# Reading the interface between a minibinder and a response regulator

The target is a response regulator receiver protein from Desulfonatronospira, possibly a single domain of it.

Target sequence: MTTSQVLFISTEDHDEQVQNMLVDYGVQVTKISSMQELKEPETKGEYSIVFLDLDLPCVSNNSIYWLRKMTGQAWIIGLSSKRYHPELKESMRSDIFAVLGKPAHSRELQYCLHSLFDLQDG

Starting minibinder, 68 residues: SKSMPEIMLEFFLEYVKKKVKKDPKDKNLKKLKKFIEKSLAKDLSDETLYEIQRYVLKMLVEIEKANQ

The site includes the target's hydrophobic Trp75 and Phe97, a helix running through Tyr111 and Ser115, and the charged Arg83, Arg93 and Arg107. The binder meets it mainly with helices 1 and 3. Nobody has measured binding here: every structure and outcome is a computed prediction. Each trial is compared with the parent sequence, the best design up to that point.

## Trial 1

Does p.Phe12Trp/p.Glu51Val give better affinity than the parent sequence has?

Prediction: No, far poorer affinity.

In the parent, binder Phe12 rests on target Cys112 and Ser115, and binder Glu51 forms a salt bridge with target Arg83. The variant cannot be placed reliably. A larger ring may crowd the target helix, and valine cannot pair with arginine; either could be responsible.

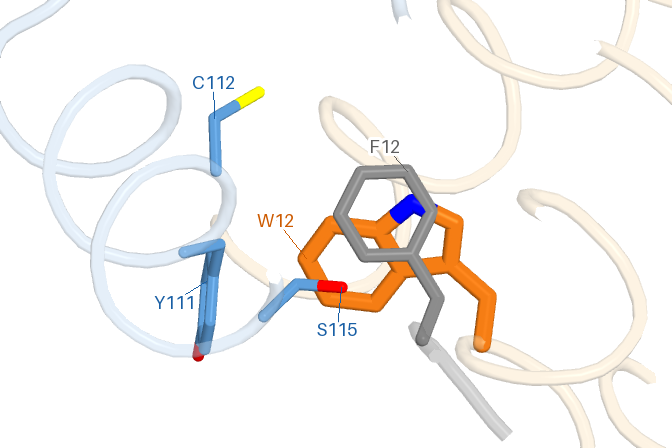
The change p.Phe12Trp near target Tyr111, Cys112 and Ser115, with the old side chain gray, the new one orange and target residues blue. In every panel, a dashed line is a polar contact in that particular model; some don't hold up in repeat predictions, and the text doesn't count them.

## Trial 2

What should we expect from p.Phe11Met/p.Asp46Tyr/p.Glu64Gln?

Prediction: Binding is likely impaired.

In helix 1, Met11 keeps target Trp75 and Leu116 but loses Ser115 and Leu119. In helix 3, Tyr46 trades the salt bridge to target Arg93 for contact with Lys89 and Met92. Gln64 still hydrogen-bonds to target Tyr111 but lacks the charge to pair with Arg107. These losses may add up.

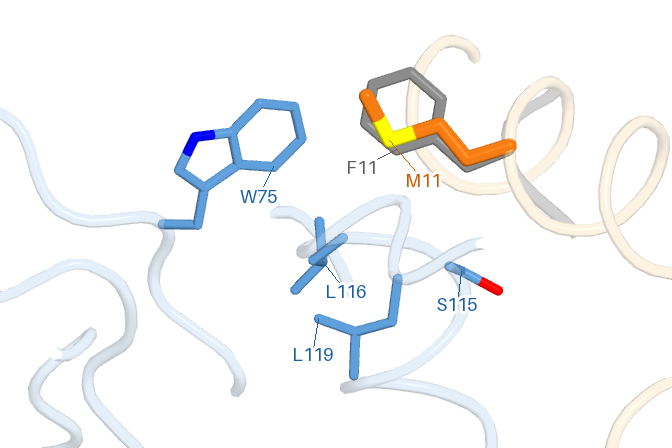
The change p.Phe11Met beside target Trp75, Ser115, Leu116 and Leu119.

## Trial 3

How does p.Phe11His change binding?

Prediction: It boosts binding.

Like phenylalanine, binder His11 touches target Trp75, Ser115 and Leu119. It gives up Leu116 but adds a hydrogen bond to the Ser115 backbone, while binder Ile7 reaches Trp75. A flat ring with polar nitrogens plausibly suits this mixture of nonpolar surface and available backbone. This variant becomes the parent sequence.

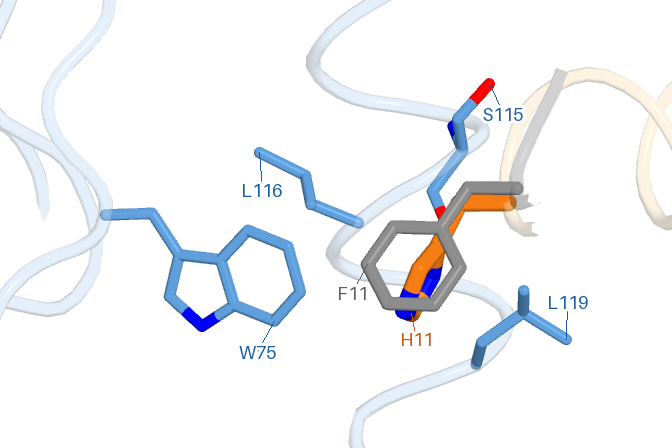
The change p.Phe11His among target Trp75, Ser115, Leu116 and Leu119.

## Trial 4

Should we prioritize p.Met8Ile/p.Leu57Asn?

Prediction: No, deprioritize it; binding falls sharply.

Binder Met8 lies among target Trp75, Phe97, Cys112 and Leu116, and binder Leu57 against Glu108 and Tyr111. No dependable complex emerges for the variant. Branched isoleucine may fit poorly where flexible methionine sits, and asparagine offers less nonpolar surface than leucine.

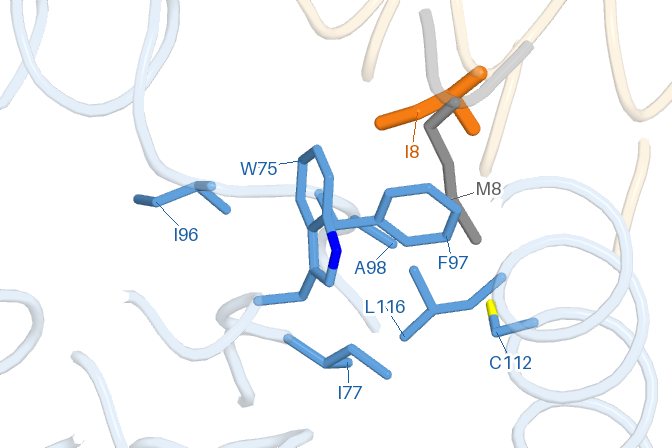
The change p.Met8Ile near target Trp75, Phe97, Cys112 and Leu116.

## Trial 5

Before we order p.Leu49Lys, does it hurt binding?

Prediction: Yes, binding suffers.

Neither residue at this helix 3 position holds a lasting contact with the target. Nearby, binder Asp46 loses its close fit against target Arg93. The effect may be indirect, and the contacts explain little.

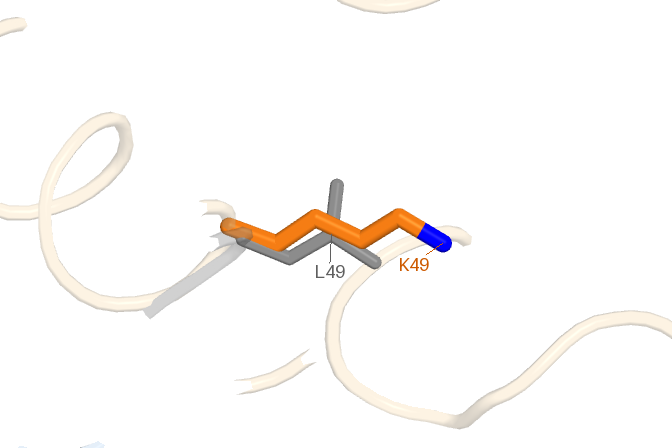
The change p.Leu49Lys, with no target residue close enough to show.

## Trial 6

Is binding gained or reduced with p.Glu14Gln/p.Lys65Glu?

Prediction: Neither; it is about the same.

Binder position 14 has no stable target contact before or after. Glu65 forms a salt bridge with target Arg107 that lysine cannot, yet no benefit shows, perhaps because exposed charges are already well served by water. The parent stays.

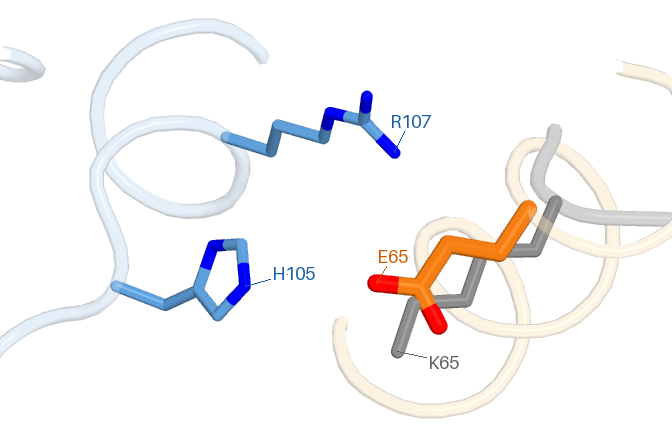
The change p.Lys65Glu beside target His105 and Arg107.

## Trial 7

Does p.Met8Gln/p.Tyr15His/p.Lys18Leu improve on the parent's affinity?

Prediction: No, affinity is much poorer.

All these changes lie in helix 1. Of methionine's hydrophobic partners on the target, polar Gln8 retains only Phe97. His15 keeps target His114 but loses Tyr111, and Leu18 drops a faint contact with Asp118. Binder Ile7 and His11 also leave Trp75. Weaker nonpolar packing is a likely cause, though no change is isolated.

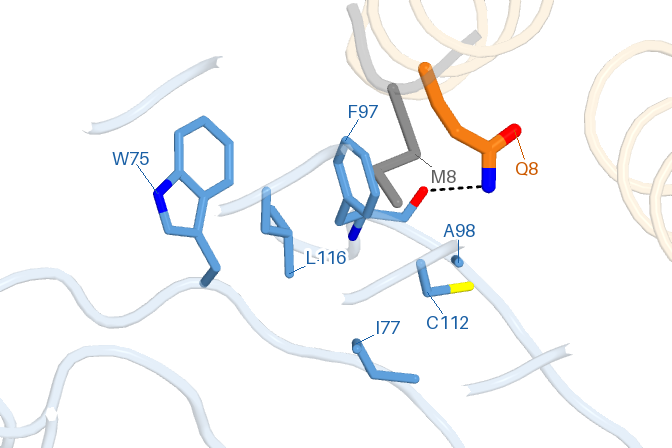
The change p.Met8Gln near target Trp75, Phe97, Cys112 and Leu116.

## Trial 8

What is the expected outcome of p.Glu14Gln alone?

Prediction: Binding is likely comparable to the parent's.

Neither side chain engages the target consistently, so the charge at binder position 14 seems to matter little here. The change is not kept.

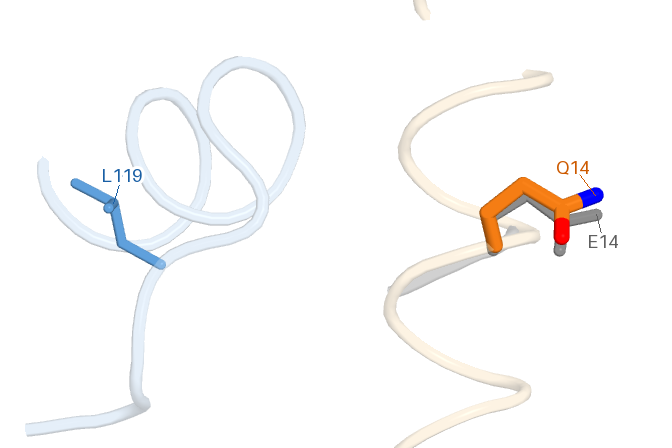
The change p.Glu14Gln near target Leu119.

## Trial 9

What does p.His11Asn/p.Glu64Lys do to binding?

Prediction: It leaves binding roughly as is.

Binder Asn11 touches only target Ser115, giving up Trp75, Leu119 and the backbone hydrogen bond. Lys64 loses the hydrogen bond to target Tyr111 and replaces the Arg107 salt bridge with neighboring positive charges. The contacts do not explain this tolerance, but they caution against calling those bonds essential. The parent stays.

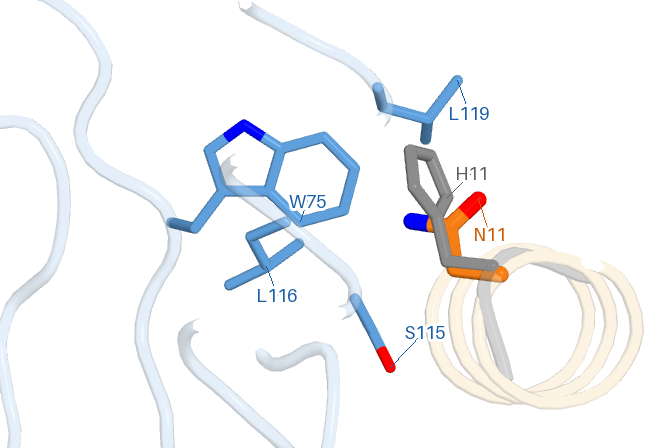
The change p.His11Asn near target Trp75, Ser115, Leu116 and Leu119.

## Trial 10

Does p.Ser3Asn deserve priority?

Prediction: No; binding falls.

In the binder's opening loop, Asn3 touches target Arg93 just as serine does, but binder Ser1 loses its backbone hydrogen bond to that arginine. Serine often caps the start of a helix, and asparagine may set this segment differently.

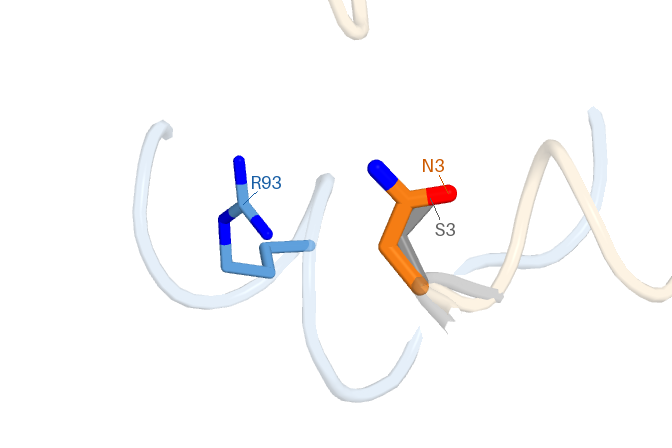
The change p.Ser3Asn beside target Arg93.

## Trial 11

Would ordering p.Met4Trp/p.Glu64Trp cost us binding?

Prediction: Yes, binding suffers greatly.

Binder Met4 nestles against target Arg93, Ser94, Asp95 and Phe97, with a backbone-to-backbone hydrogen bond to Arg93. Binder Glu64 engages Arg107 and Tyr111. The variant's position on the target is uncertain. Since lysine at 64 is tolerated in trial 9, tryptophan's bulk, perhaps especially at 4, is a likelier cause than the lost salt bridge.

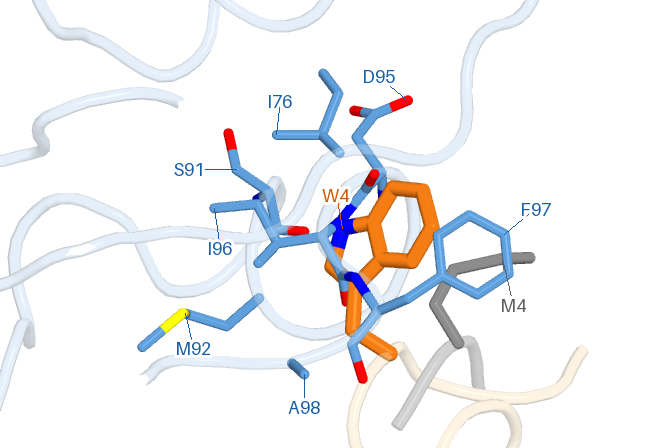
The change p.Met4Trp, laid onto the earlier design's pose, near target Met92, Asp95, Ile96 and Phe97.

## Trial 12

Do we gain or lose binding with p.Ser3Asn/p.Leu60Met?

Prediction: Binding is greatly reduced.

Binder Asn3 again touches target Arg93 while Ser1 loses its hydrogen bond. In helix 3, Met60 preserves leucine's side-chain contact and backbone hydrogen bond with target Tyr111. The drop exceeds that of p.Ser3Asn alone, suggesting an added cost from methionine that the contacts do not reveal.

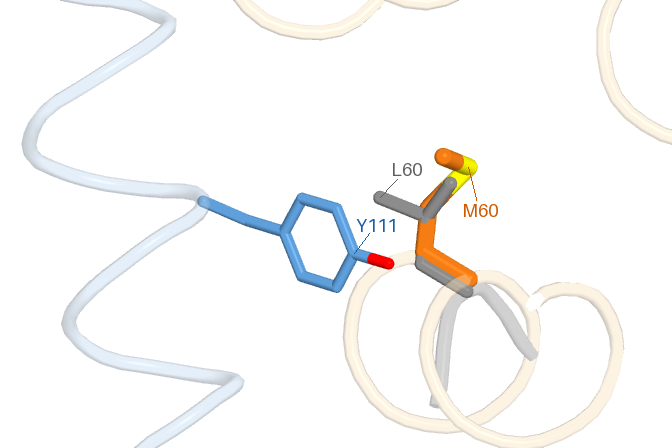
The change p.Leu60Met beside target Tyr111.

## Trial 13

Is affinity better with p.Asp46Tyr/p.Gln53Val/p.Glu64Tyr?

Prediction: No, it is far poorer.

These changes remove the helix 3 side chains that pair with target Arg93, the Phe97 backbone and Arg107, respectively. Tyrosine carries no charge, and valine's side chain cannot hydrogen-bond. No trustworthy binding arrangement results, and the blame cannot be divided.

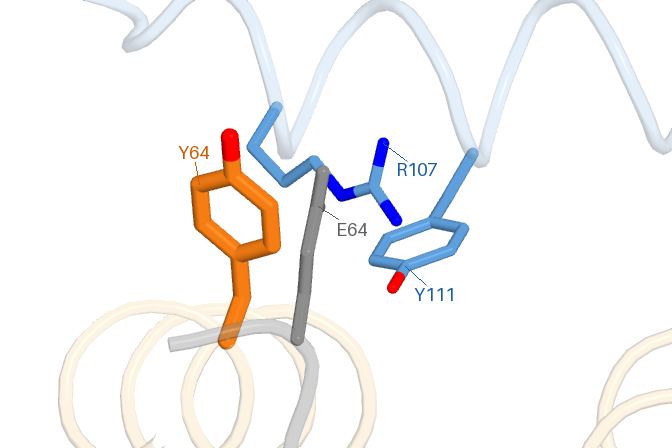
The change p.Glu64Tyr near target Arg107 and Tyr111.

## Trial 14

What outcome is expected for p.His11Ile/p.Gln53Ile?

Prediction: Binding is likely impaired.

Binder Ile11 keeps target Trp75 and Ser115 and swaps Leu119 for Leu116. Ile53 only grazes target Phe97 and Ala98. Both lose their hydrogen bonds to the target backbone, which the scattered contacts gained elsewhere apparently do not repay.

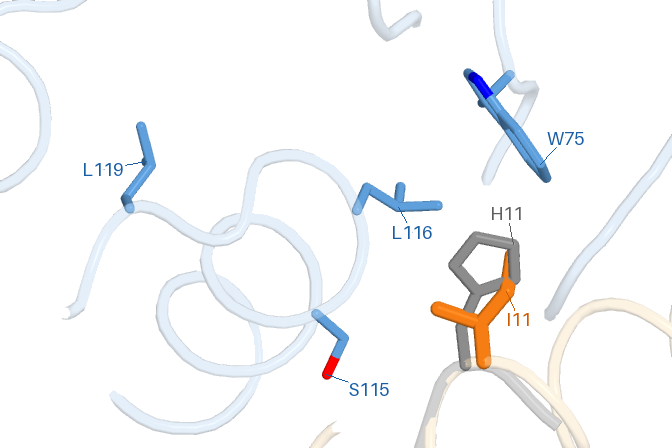
The change p.His11Ile among target Trp75, Ser115, Leu116 and Leu119.

## Trial 15

How does p.Lys19Leu/p.Lys65Glu affect binding?

Prediction: It boosts binding.

Neither binder position keeps a target contact, before or after, and the Glu65 salt bridge of trial 6 is absent. The contacts therefore offer no explanation. Leucine might steady helix 1, or the lower positive charge might suit this arginine-bearing site. Both changes enter the parent sequence.

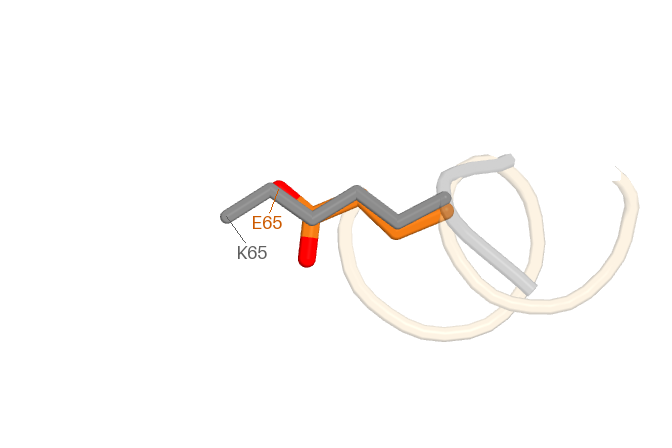
The change p.Lys65Glu, with no target residue close enough to show.

## Trial 16

Should p.Gln53Ser be among the binders we make first?

Prediction: No, deprioritize it; binding falls.

Binder Gln53 lies against target Ala98 and hydrogen-bonds to the Phe97 backbone. Serine keeps neither contact, and binder Lys18 also loses its salt bridge to target Asp118. Polarity alone seems insufficient: position 53 probably needs glutamine's reach too.

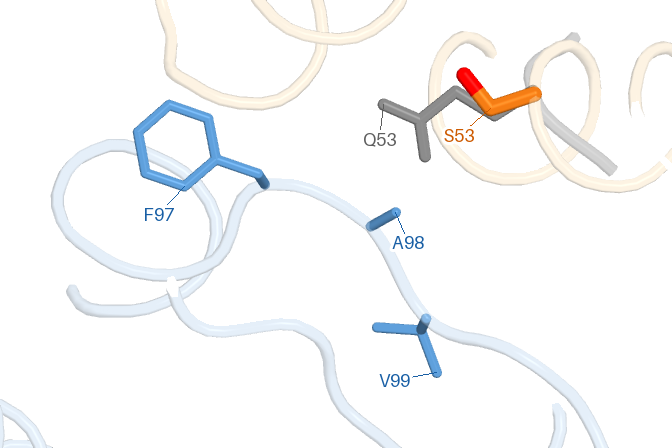
The change p.Gln53Ser near target Phe97, Ala98 and Val99.

## Trial 17

Before p.Met4Asp/p.Pro5Trp/p.Tyr50Trp goes on the order sheet, does it hurt binding?

Prediction: Yes, binding suffers severely.

The variant finds no convincing placement. Asp4 puts a charge where methionine meets target Asp95 and Phe97, and Trp5 adds bulk where proline just skims the target. Trp50 lacks the hydroxyl with which binder Tyr50 can hydrogen-bond to the backbone of target Met92 and Ile96. Any of these could disrupt the fit.

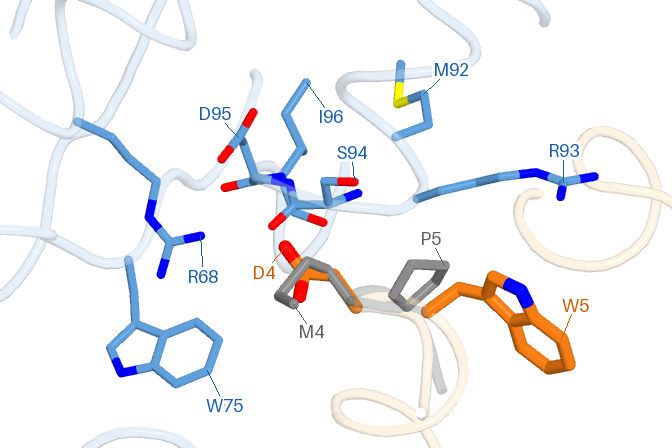
The changes p.Met4Asp/p.Pro5Trp near target Trp75 and the stretch from Met92 to Ile96.

## Trial 18

Is binding gained or reduced with p.Glu14Gln/p.Val20Ile/p.Leu49Lys?

Prediction: Gained.

Binder Gln14 now touches target Leu119, while positions 20 and 49 remain without stable target contacts. Binder Met4 shifts from target Arg93 toward Trp75 and Ile96, and Pro5 settles against Arg93, although Ser1 loses its hydrogen bond and Met8 leaves Cys112.

Tried singly on an earlier parent, p.Glu14Gln is neutral and p.Leu49Lys harmful. The gain may thus come from Ile20, the combination or the new background. All three changes are carried forward.

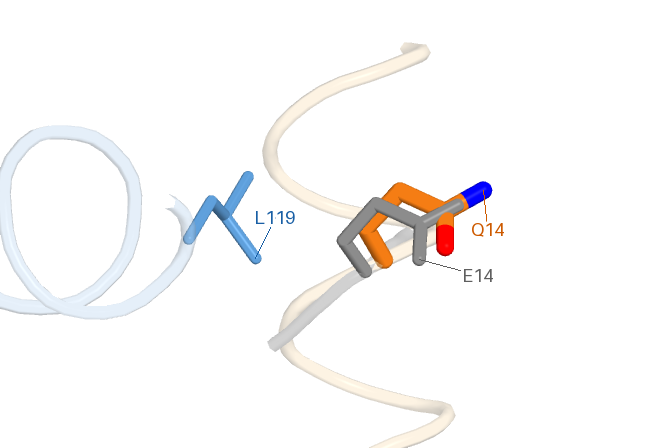
The change p.Glu14Gln beside target Leu119.

## Trial 19

Does p.Met8Phe/p.Glu47Val/p.Glu65Asp give better affinity than the parent has?

Prediction: No, far poorer affinity.

Binder Phe8 keeps target Phe97 and adds Ala98, Val47 retains Tyr84, and Asp65 gains a salt bridge to Arg107. However, binder His11 and Phe12 lose Phe97, and Pro5 loses Arg93. The rigid ring at 8 may displace its neighbors, though the other changes could contribute.

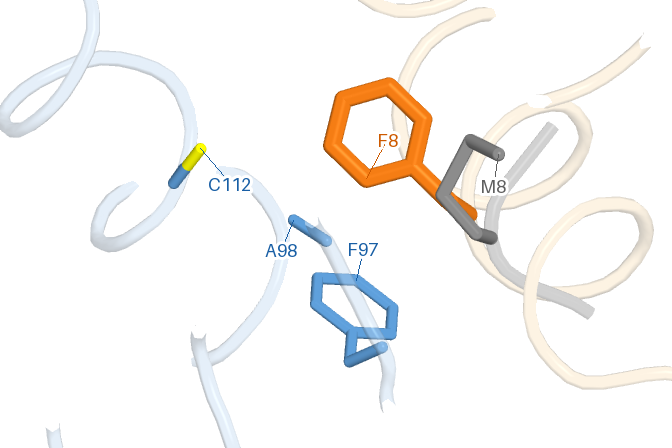
The change p.Met8Phe near target Phe97, Ala98 and Cys112.

## What the target wants

The best design comes from trial 18 and carries p.Phe11His/p.Glu14Gln/p.Lys19Leu/p.Val20Ile/p.Leu49Lys/p.Lys65Glu. It is predicted to bind far better than the start, with a confidently modelled interface.

Final sequence: SKSMPEIMLEHFLQYVKKLIKKDPKDKNLKKLKKFIEKSLAKDLSDETKYEIQRYVLKMLVEIEEANQ

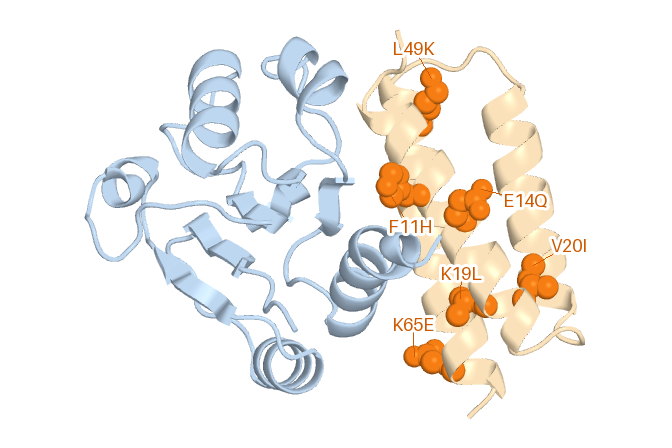
The final complex, with the target pale blue, the binder pale orange and side chains that differ from the start as orange spheres.

On helix 1, the predictions favor flexible, nonpolar Met4 and Met8 around target Phe97, with aromatic Phe12 and Tyr15 along the target helix. At 11 they favor histidine over phenylalanine, although its hydrogen bond to Ser115 does not persist in the final model.

On helix 3, they favor Tyr50 and Gln53, long polar side chains that reach the target backbone between Met92 and Val99. Leu57 and Leu60 cover target Tyr111, while acidic Asp46 and Glu51 face Arg93 and Arg83. Most of these preferences come from combined changes and remain tentative.

The predictions argue against shortening Gln53, putting asparagine at 3, or replacing the two methionines with bulky, branched or polar residues. Salt bridges to target Arg107 bring no clear reward. Positions outside the interface can matter too, so each change is best judged in the sequence that will carry it.